# Reshaping a minibinder's interface with a pathogenicity island protein

The starting design was a 63-residue minibinder with three helices, the first and third of which lay against a pathogenicity island protein from the Terrabacteria group.

Target sequence: MQLSYESNHIEDLALSIIEEREKLEKFKYKSNHDLKKFNIILSNYSDSEQRQIKRYQRDDILADESLILRMCEDISNIDSKDKNNRNIAIQEEIKADKERRRAEGKERKERIKARMKRARQEKLLQAN

Starting binder: SLLNSFLRRAVRQMRRRGHMSDETFDELMSKLDRAEETEDEDEESSLLQEVRNTLKEIFARAQ

A model of the two together, with the target as the first chain:
Amino acid sequence: MQLSYESNHIEDLALSIIEEREKLEKFKYKSNHDLKKFNIILSNYSDSEQRQIKRYQRDDILADESLILRMCEDISNIDSKDKNNRNIAIQEEIKADKERRRAEGKERKERIKARMKRARQEKLLQAN
Amino acid sequence: SLLNSFLRRAVRQMRRRGHMSDETFDELMSKLDRAEETEDEDEESSLLQEVRNTLKEIFARAQ
């Protein structure tokens, strides 16, 4: 293949490299977050249970199914709590923004009313 | 996701132990694949809950 647009090829390659770096950083962040979550949940399990779960995750060795299902439940509960907390924060932000816009609109209406009142008073004073 | 990874392994384990038909295995793995691909958190949560519910039923019957 012959390169006839070196400037365009360089830009395409640079964009591809940037995109690949962004994917790797997102993967690294998600992996670290999952590891922290895993360790927090696991700390509430006995040493024997922790060893069994770690073998299961690392080596895919058969484990006590009730233990694995319990771990899935704990992960699901934390995920649900995290999602709920994000939704609450979003709704509070929307509510605050709506109240701010309403207050600004009310303040603007009051300024217009005050200006009209002053203009009316000035007219009365000029009527001599 | 951490939950998807654990559920995937649980599905494979129950199949290996003979608690799951091939049709059910394929269905659950398809839901897990879709849950990993979707950007809709509500769809993801629903799919993972369906897999969890099915696994709980299978485990209860195997007792």

On helix 1, binder L2, L3, F6 and L7 covered a largely hydrophobic patch around target F38, I53, M71, C72 and I75. Farther along, binder R9 through R17 followed the target from Y56 through a loop to E65. Helix 3 rested near target L69 and formed salt bridges with target E73, K83 and R86.

All structures and binding outcomes here are computed predictions, with no experiment behind them. Each step made one or more swaps in the parent, meaning the best design so far, and was compared with it. Swaps always refer to binder residues.

## Helix 1 and the surface around target C72

The first step was L3I/R52L. Binder L3 had rested against target C72, I75 and S76, while R52, on helix 3, had made a salt bridge with target E73 and a hydrogen bond to S76. The pair was predicted to make the binder far inferior to the parent. I3 lost touch with C72, and L52 lay against C72 and E73 but could form neither polar bond. Binder L2 also slipped off target K37. Poorer packing, lost polar bonds or both could have been responsible.

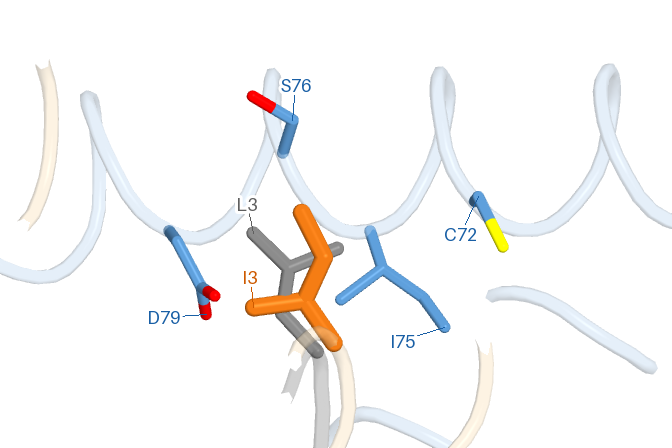
L3I beside target C72, I75, S76 and D79, with the old side chain in gray, the new one in orange and target residues in blue. Throughout, dashed lines are the polar contacts of just the one model drawn; some don't hold up in repeat predictions, and the text doesn't count them.

The next step took L3I alone, again replacing the leucine that met target C72, I75 and S76. Predicted affinity was greatly reduced, and the variant could not be placed on the target with confidence. Isoleucine has the same atoms as leucine but branches right beside the backbone, where it probably crowded this site or sat less comfortably in the helix. Equal size and hydrophobicity do not make side chains interchangeable.

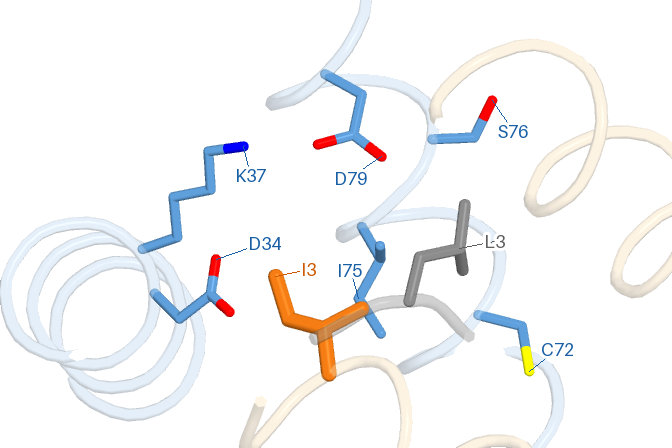
L3I with target D34, K37, C72, I75, S76 and D79.

F6L/R12H changed two positions on helix 1. Binder F6 had nestled among target F38, I53, Q57, M71, C72 and I75, whereas R12 had no lasting contact with the target. The combination was computed to be unfavorable for binding. L6 reached only target Y56, M71 and I75, and H12 stayed out of the interface. Leucine plausibly underfilled the space of the aromatic ring, though R12H may have contributed.

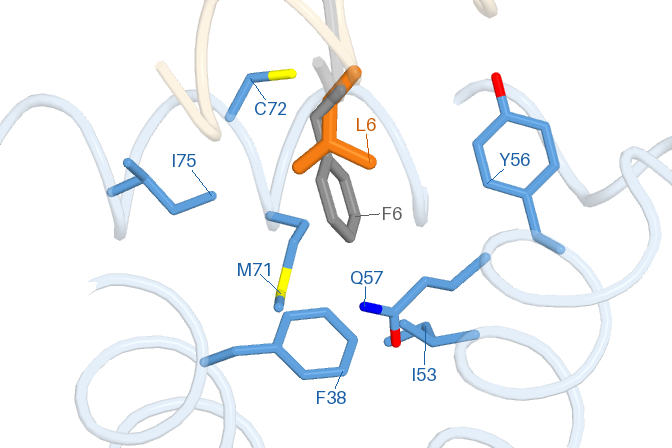
F6L among target F38, I53, Y56, Q57, M71, C72 and I75.

## The far end of helix 1 and the charges of helix 3

R15H replaced a helix 1 arginine that had not engaged the target. It was expected to leave the binder on par with the parent, which was kept. Histidine made no stable contact either, so the lost charge apparently mattered little here.

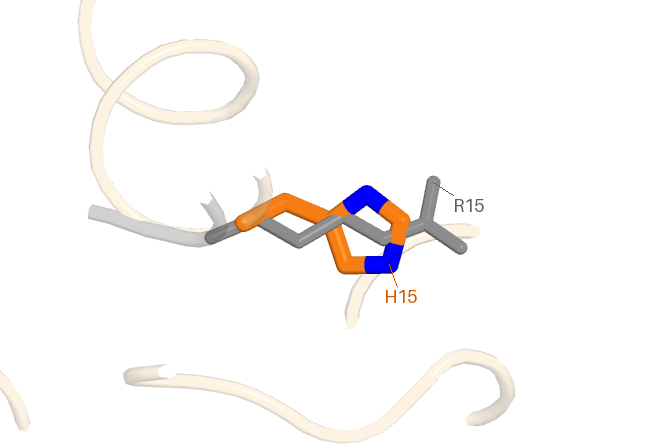
R15H, with no target residue near enough to be drawn.

In Q13E/R52T, the outgoing Q13 had leaned on target L62 and hydrogen-bonded to the backbone of A63, and R52 had held target E73 and S76. Modelled affinity fell sharply. E13 still touched L62 but lost the hydrogen bond, and the short T52 no longer engaged the target. Glutamate lacks glutamine's amide hydrogen donor and brought negative charge near target D60 and E65. Either swap could plausibly have accounted for the drop.

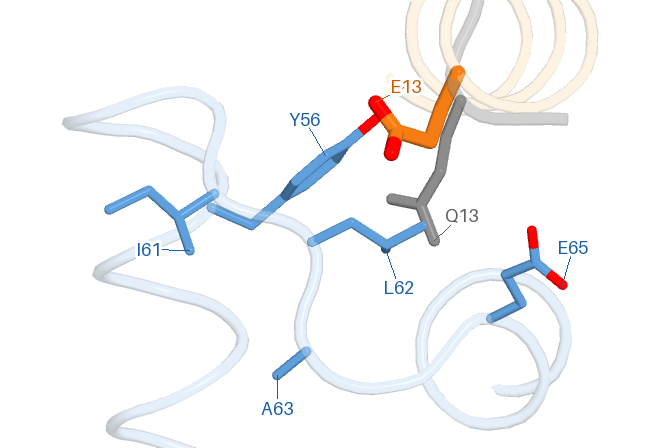
Q13E near target Y56, I61, L62, A63 and E65.

R12K/E41V paired a conservative swap at the unengaged R12 with replacement of E41, the helix 3 residue that formed a salt bridge with target R86. This was predicted to be unfavorable for binding. K12 remained unengaged, V41 touched target K83 with no charge to offer, and binder R9 lost its backbone hydrogen bond to target Y56. The missing salt bridge was a likely cause, although this step did not isolate it.

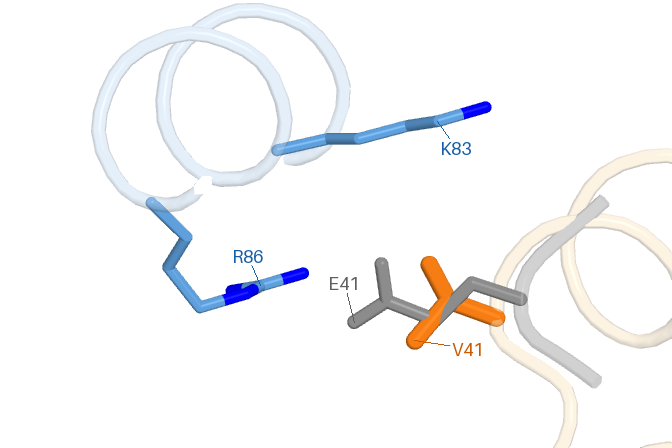
E41V beside target K83 and R86.

## The hydrophobic patch and the basic edge

L2E put an acid at the start of helix 1, where leucine had lain against target D34, K37, F38 and I75 and made a backbone hydrogen bond to D34. In the prediction, the binder became far inferior to the parent, and no reliable bound arrangement emerged. Target K37 might have seemed a partner for glutamate, but the cost of placing a charge against F38 and I75, close to the acidic D34, probably dominated.

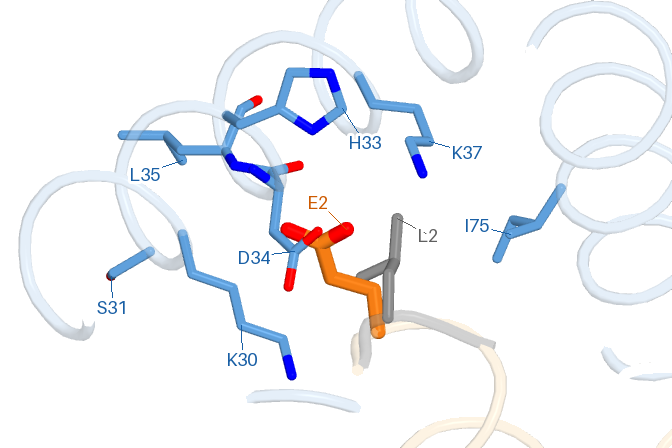
L2E laid onto the earlier design's pose, near target D34, L35, K37 and I75.

F6N exchanged the ring lodged among target F38, I53, M71 and I75 for a small amide. Computed affinity was much reduced, and the binder's position on the target became uncertain. Asparagine offered little hydrophobic surface and brought polar atoms that would be hard to satisfy there. Together with the leucine variant, this suggested that position 6 needs both bulk and nonpolar character.

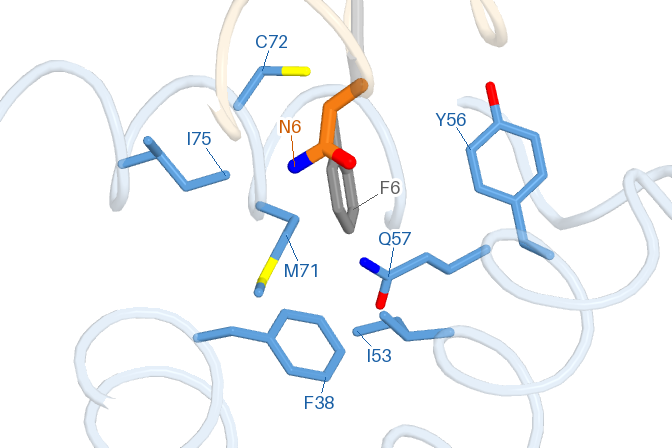
F6N laid onto the earlier design's pose, among target F38, I53, Y56, M71, C72 and I75.

S45I placed a hydrophobic side chain on helix 3, where serine had made no consistent target contact. The swap was predicted to be neutral for binding and was not carried forward. I45 touched target K83, while binder F6 lost contact with C72. Brushing a flexible lysine probably offered little, so a new contact need not be a gain.

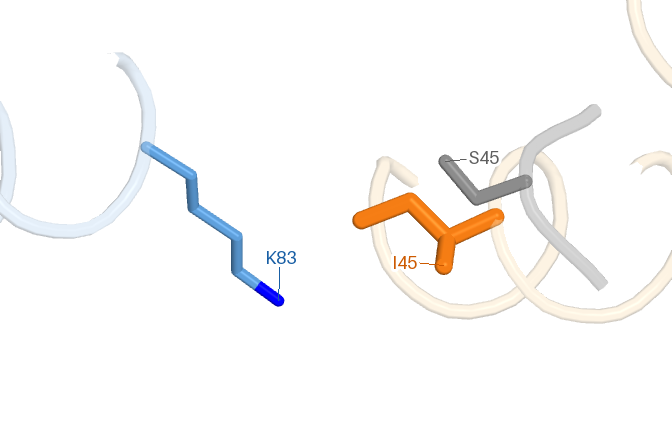
S45I beside target K83.

E41L revisited the glutamate paired with target R86, this time as a single swap. It was expected to make the binder inferior to the parent. L41 lay against R86 without the salt bridge, and binder F6 lost contact with target C72. With valine and leucine both giving up the same charge pair, this basic edge of the target appeared to prefer an acid.

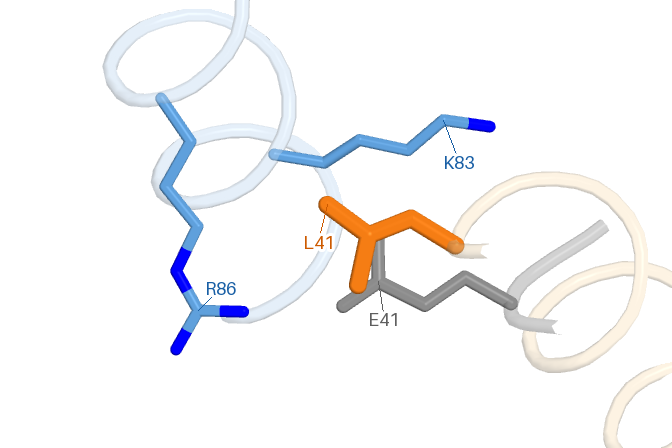
E41L beside target K83 and R86.

L3M returned to the leucine facing target C72, I75 and S76. Predicted affinity improved, and this variant became the parent. M3 touched the same residues, but its neighbors adjusted. Binder S5 gained a hydrogen bond to target Q57, Q13 reached Y56, and F6 traded F38 and Q57 for I68, while R9 lost its backbone bond to Y56. Flexible, unbranched methionine may have let the helix settle more comfortably. Like leucine and unlike isoleucine, it is slim next to the backbone.

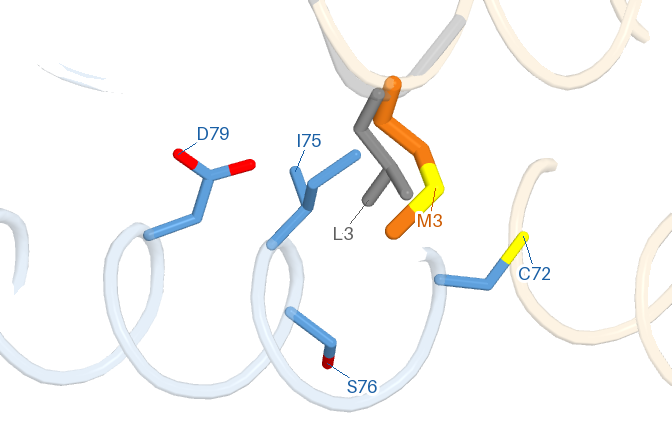
L3M against target C72, I75, S76 and D79.

## Along the target from Y56 to L69

R9N/M14W was made on the M3 parent. There, binder R9 had lain along target Y56, Q57 and D60, with a hydrogen bond to the Q57 backbone and a salt bridge to D60, while M14 only grazed L62. The pair was computed to be favorable for binding, and both swaps entered the new parent.

N9 gave up the salt bridge but hydrogen-bonded to target Q57 and to the backbones of Y56 and Q57. W14 spread across target E65, I68 and L69. Nearby, binder Q13 and R16 gained hydrogen bonds to the target backbone at A63 and D60, respectively. A compact amide and a broad ring each seemed suited to their surroundings, but their shares of the gain could not be separated.

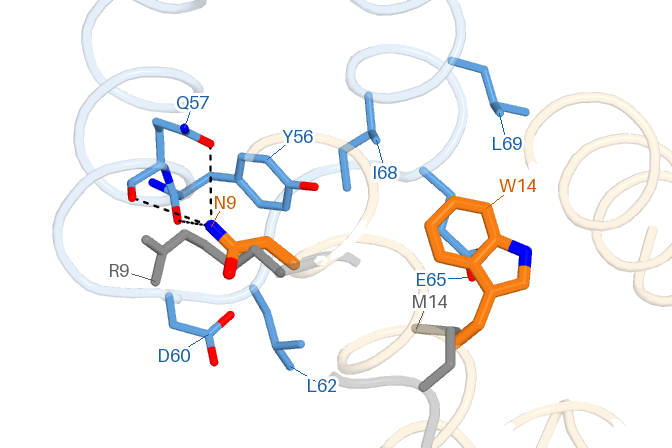
R9N/M14W along target Y56, Q57, D60, L62, E65, I68 and L69.

A10Q/W14M enlarged binder A10, whose backbone hydrogen-bonded to target Y56, and removed the ring covering target E65, I68 and L69. The resulting binder was predicted to be inferior to the parent. Q10 kept the backbone bond and touched I68, but M14 reached only E65, and binder N9 lost a hydrogen bond to target Q57. Thinner coverage of I68 and L69 was one plausible cause, and crowding by glutamine another.

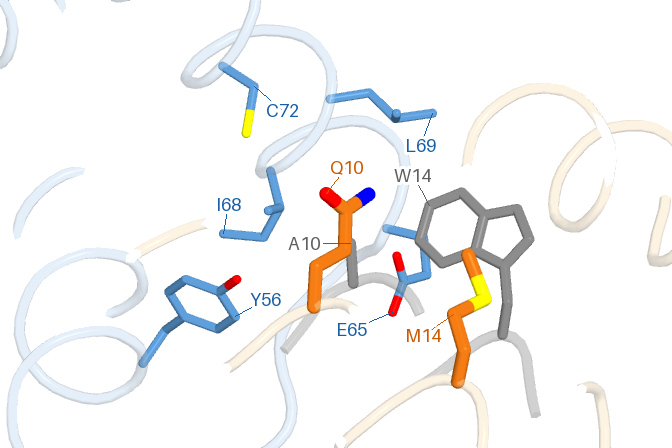
A10Q/W14M near target Y56, E65, I68, L69 and C72.

L2I/E36D altered the leucine against target D34, K37, F38 and I75, along with a helix 2 glutamate outside the interface. Modelled affinity declined. I2 retained only D34 and F38 and lost the backbone hydrogen bond, while D36 remained unengaged. Isoleucine's shape probably fitted less well, although aspartate, a weaker helix former than glutamate, may also have played a part.

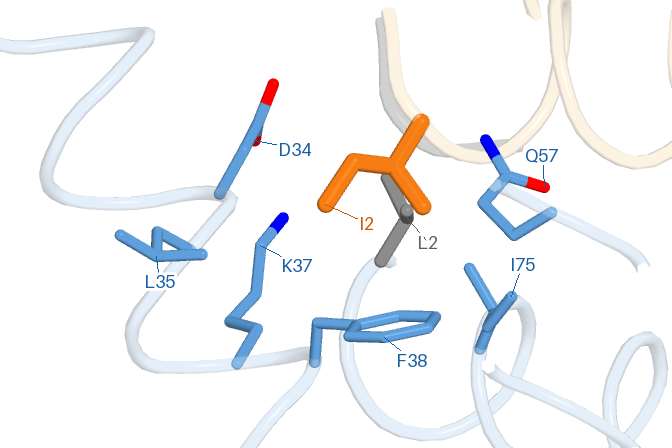
L2I among target D34, L35, K37, F38, Q57 and I75.

N9R/W14L replaced both the asparagine bonded to target Y56 and Q57 and the tryptophan over E65, I68 and L69. This was expected to be unfavorable for binding. R9 still hydrogen-bonded to Q57, but L14 made no lasting target contact. Binder S5 lost its bond to target Q57, and Q13 lost those to the backbones of I61 and A63. Neither leucine nor methionine had matched tryptophan's reach, which hinted that the ring helped hold this end of the helix, though position 14 was never changed alone.

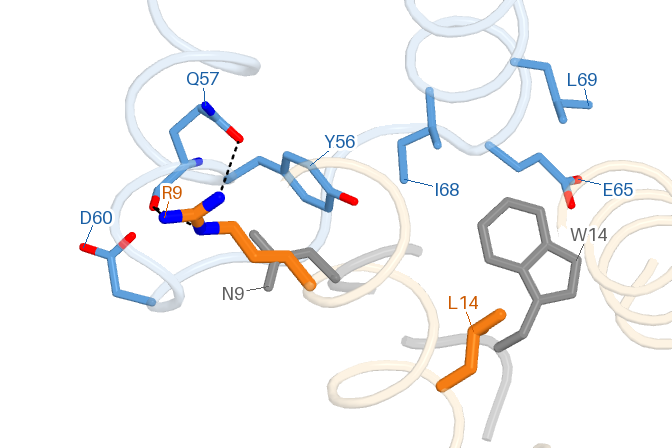
N9R/W14L along target Y56, Q57, D60, E65, I68 and L69.

## The tip of helix 1 and the surface of helix 2

L2W/N9H introduced rings in place of binder L2, which had touched target D34, K37, F38 and I75, and N9, which had bonded to Y56 and Q57. The binder was predicted to be far inferior to the parent. W2 left D34, K37 and I75 and lay against F38 and Q57. H9 hydrogen-bonded to target D60 and the Q57 backbone, and a salt bridge appeared between binder E44 and target K30. However, binder R52 lost its salt bridge with target E73, and Q13 lost its hold on Y56 and I61. These scattered changes suggested a shifted binder, perhaps because tryptophan was too large for the leucine's site, though H9 could have shared the blame.

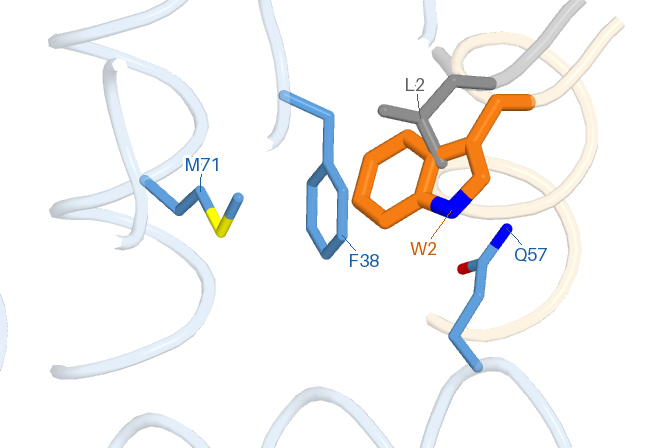
L2W near target F38, Q57 and M71, with the old binder laid onto the new pose.

E36R reversed the charge of the helix 2 glutamate, which had stayed clear of the target. Predicted affinity was essentially unchanged, and the parent was retained. R36 formed no lasting contact either, so charge at this position appeared to matter little.

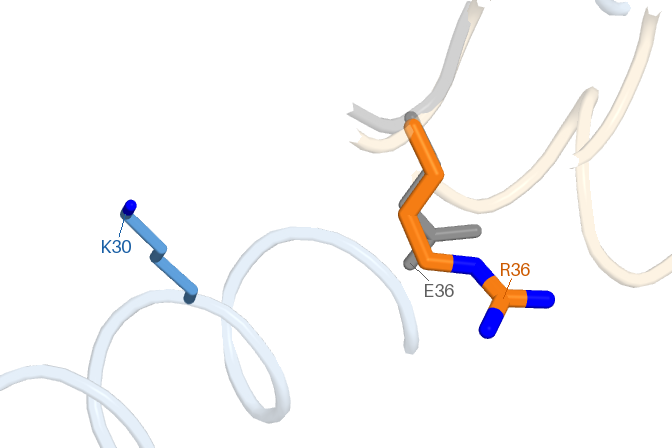
E36R with target K30.

## What this target wants from a binder

The best design carried L3M/R9N/M14W. It had a confidently modelled interface and was predicted to bind far better than the starting design.

Final binder: SLMNSFLRNAVRQWRRRGHMSDETFDELMSKLDRAEETEDEDEESSLLQEVRNTLKEIFARAQ

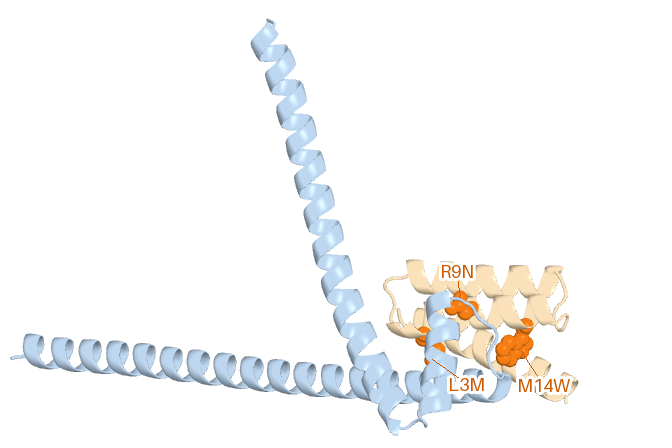
The whole final complex, with the target in pale blue, the binder in pale orange and the side chains that differ from the start as orange spheres.

The predictions favor a closely fitted hydrophobic start to helix 1. That means leucine at binder position 2 against target F38 and I75, methionine at 3 against C72, I75 and S76, and phenylalanine at 6 among I53, I68, M71 and I75. They disfavor charge at 2, isoleucine at 3 and a small polar residue at 6. Isoleucine or tryptophan at 2 and leucine at 6 also look risky, though each came with a second swap.

Farther along, the predictions favor asparagine at binder position 9, bonding to target Y56 and Q57, together with tryptophan at 14 over I68 and L69. The best design also kept a small alanine at 10 and glutamine at 13, which bonded to the target's loop backbone.

On helix 3, the predictions favor complementary charges over hydrophobic replacements: an acid at binder position 41 for target R86 and, on less direct evidence, arginine at 52 for E73 and S76. The single swaps at binder positions 15, 36 and 45 made little predicted difference, leaving the fit of helix 1 and these charge pairs as the features to protect.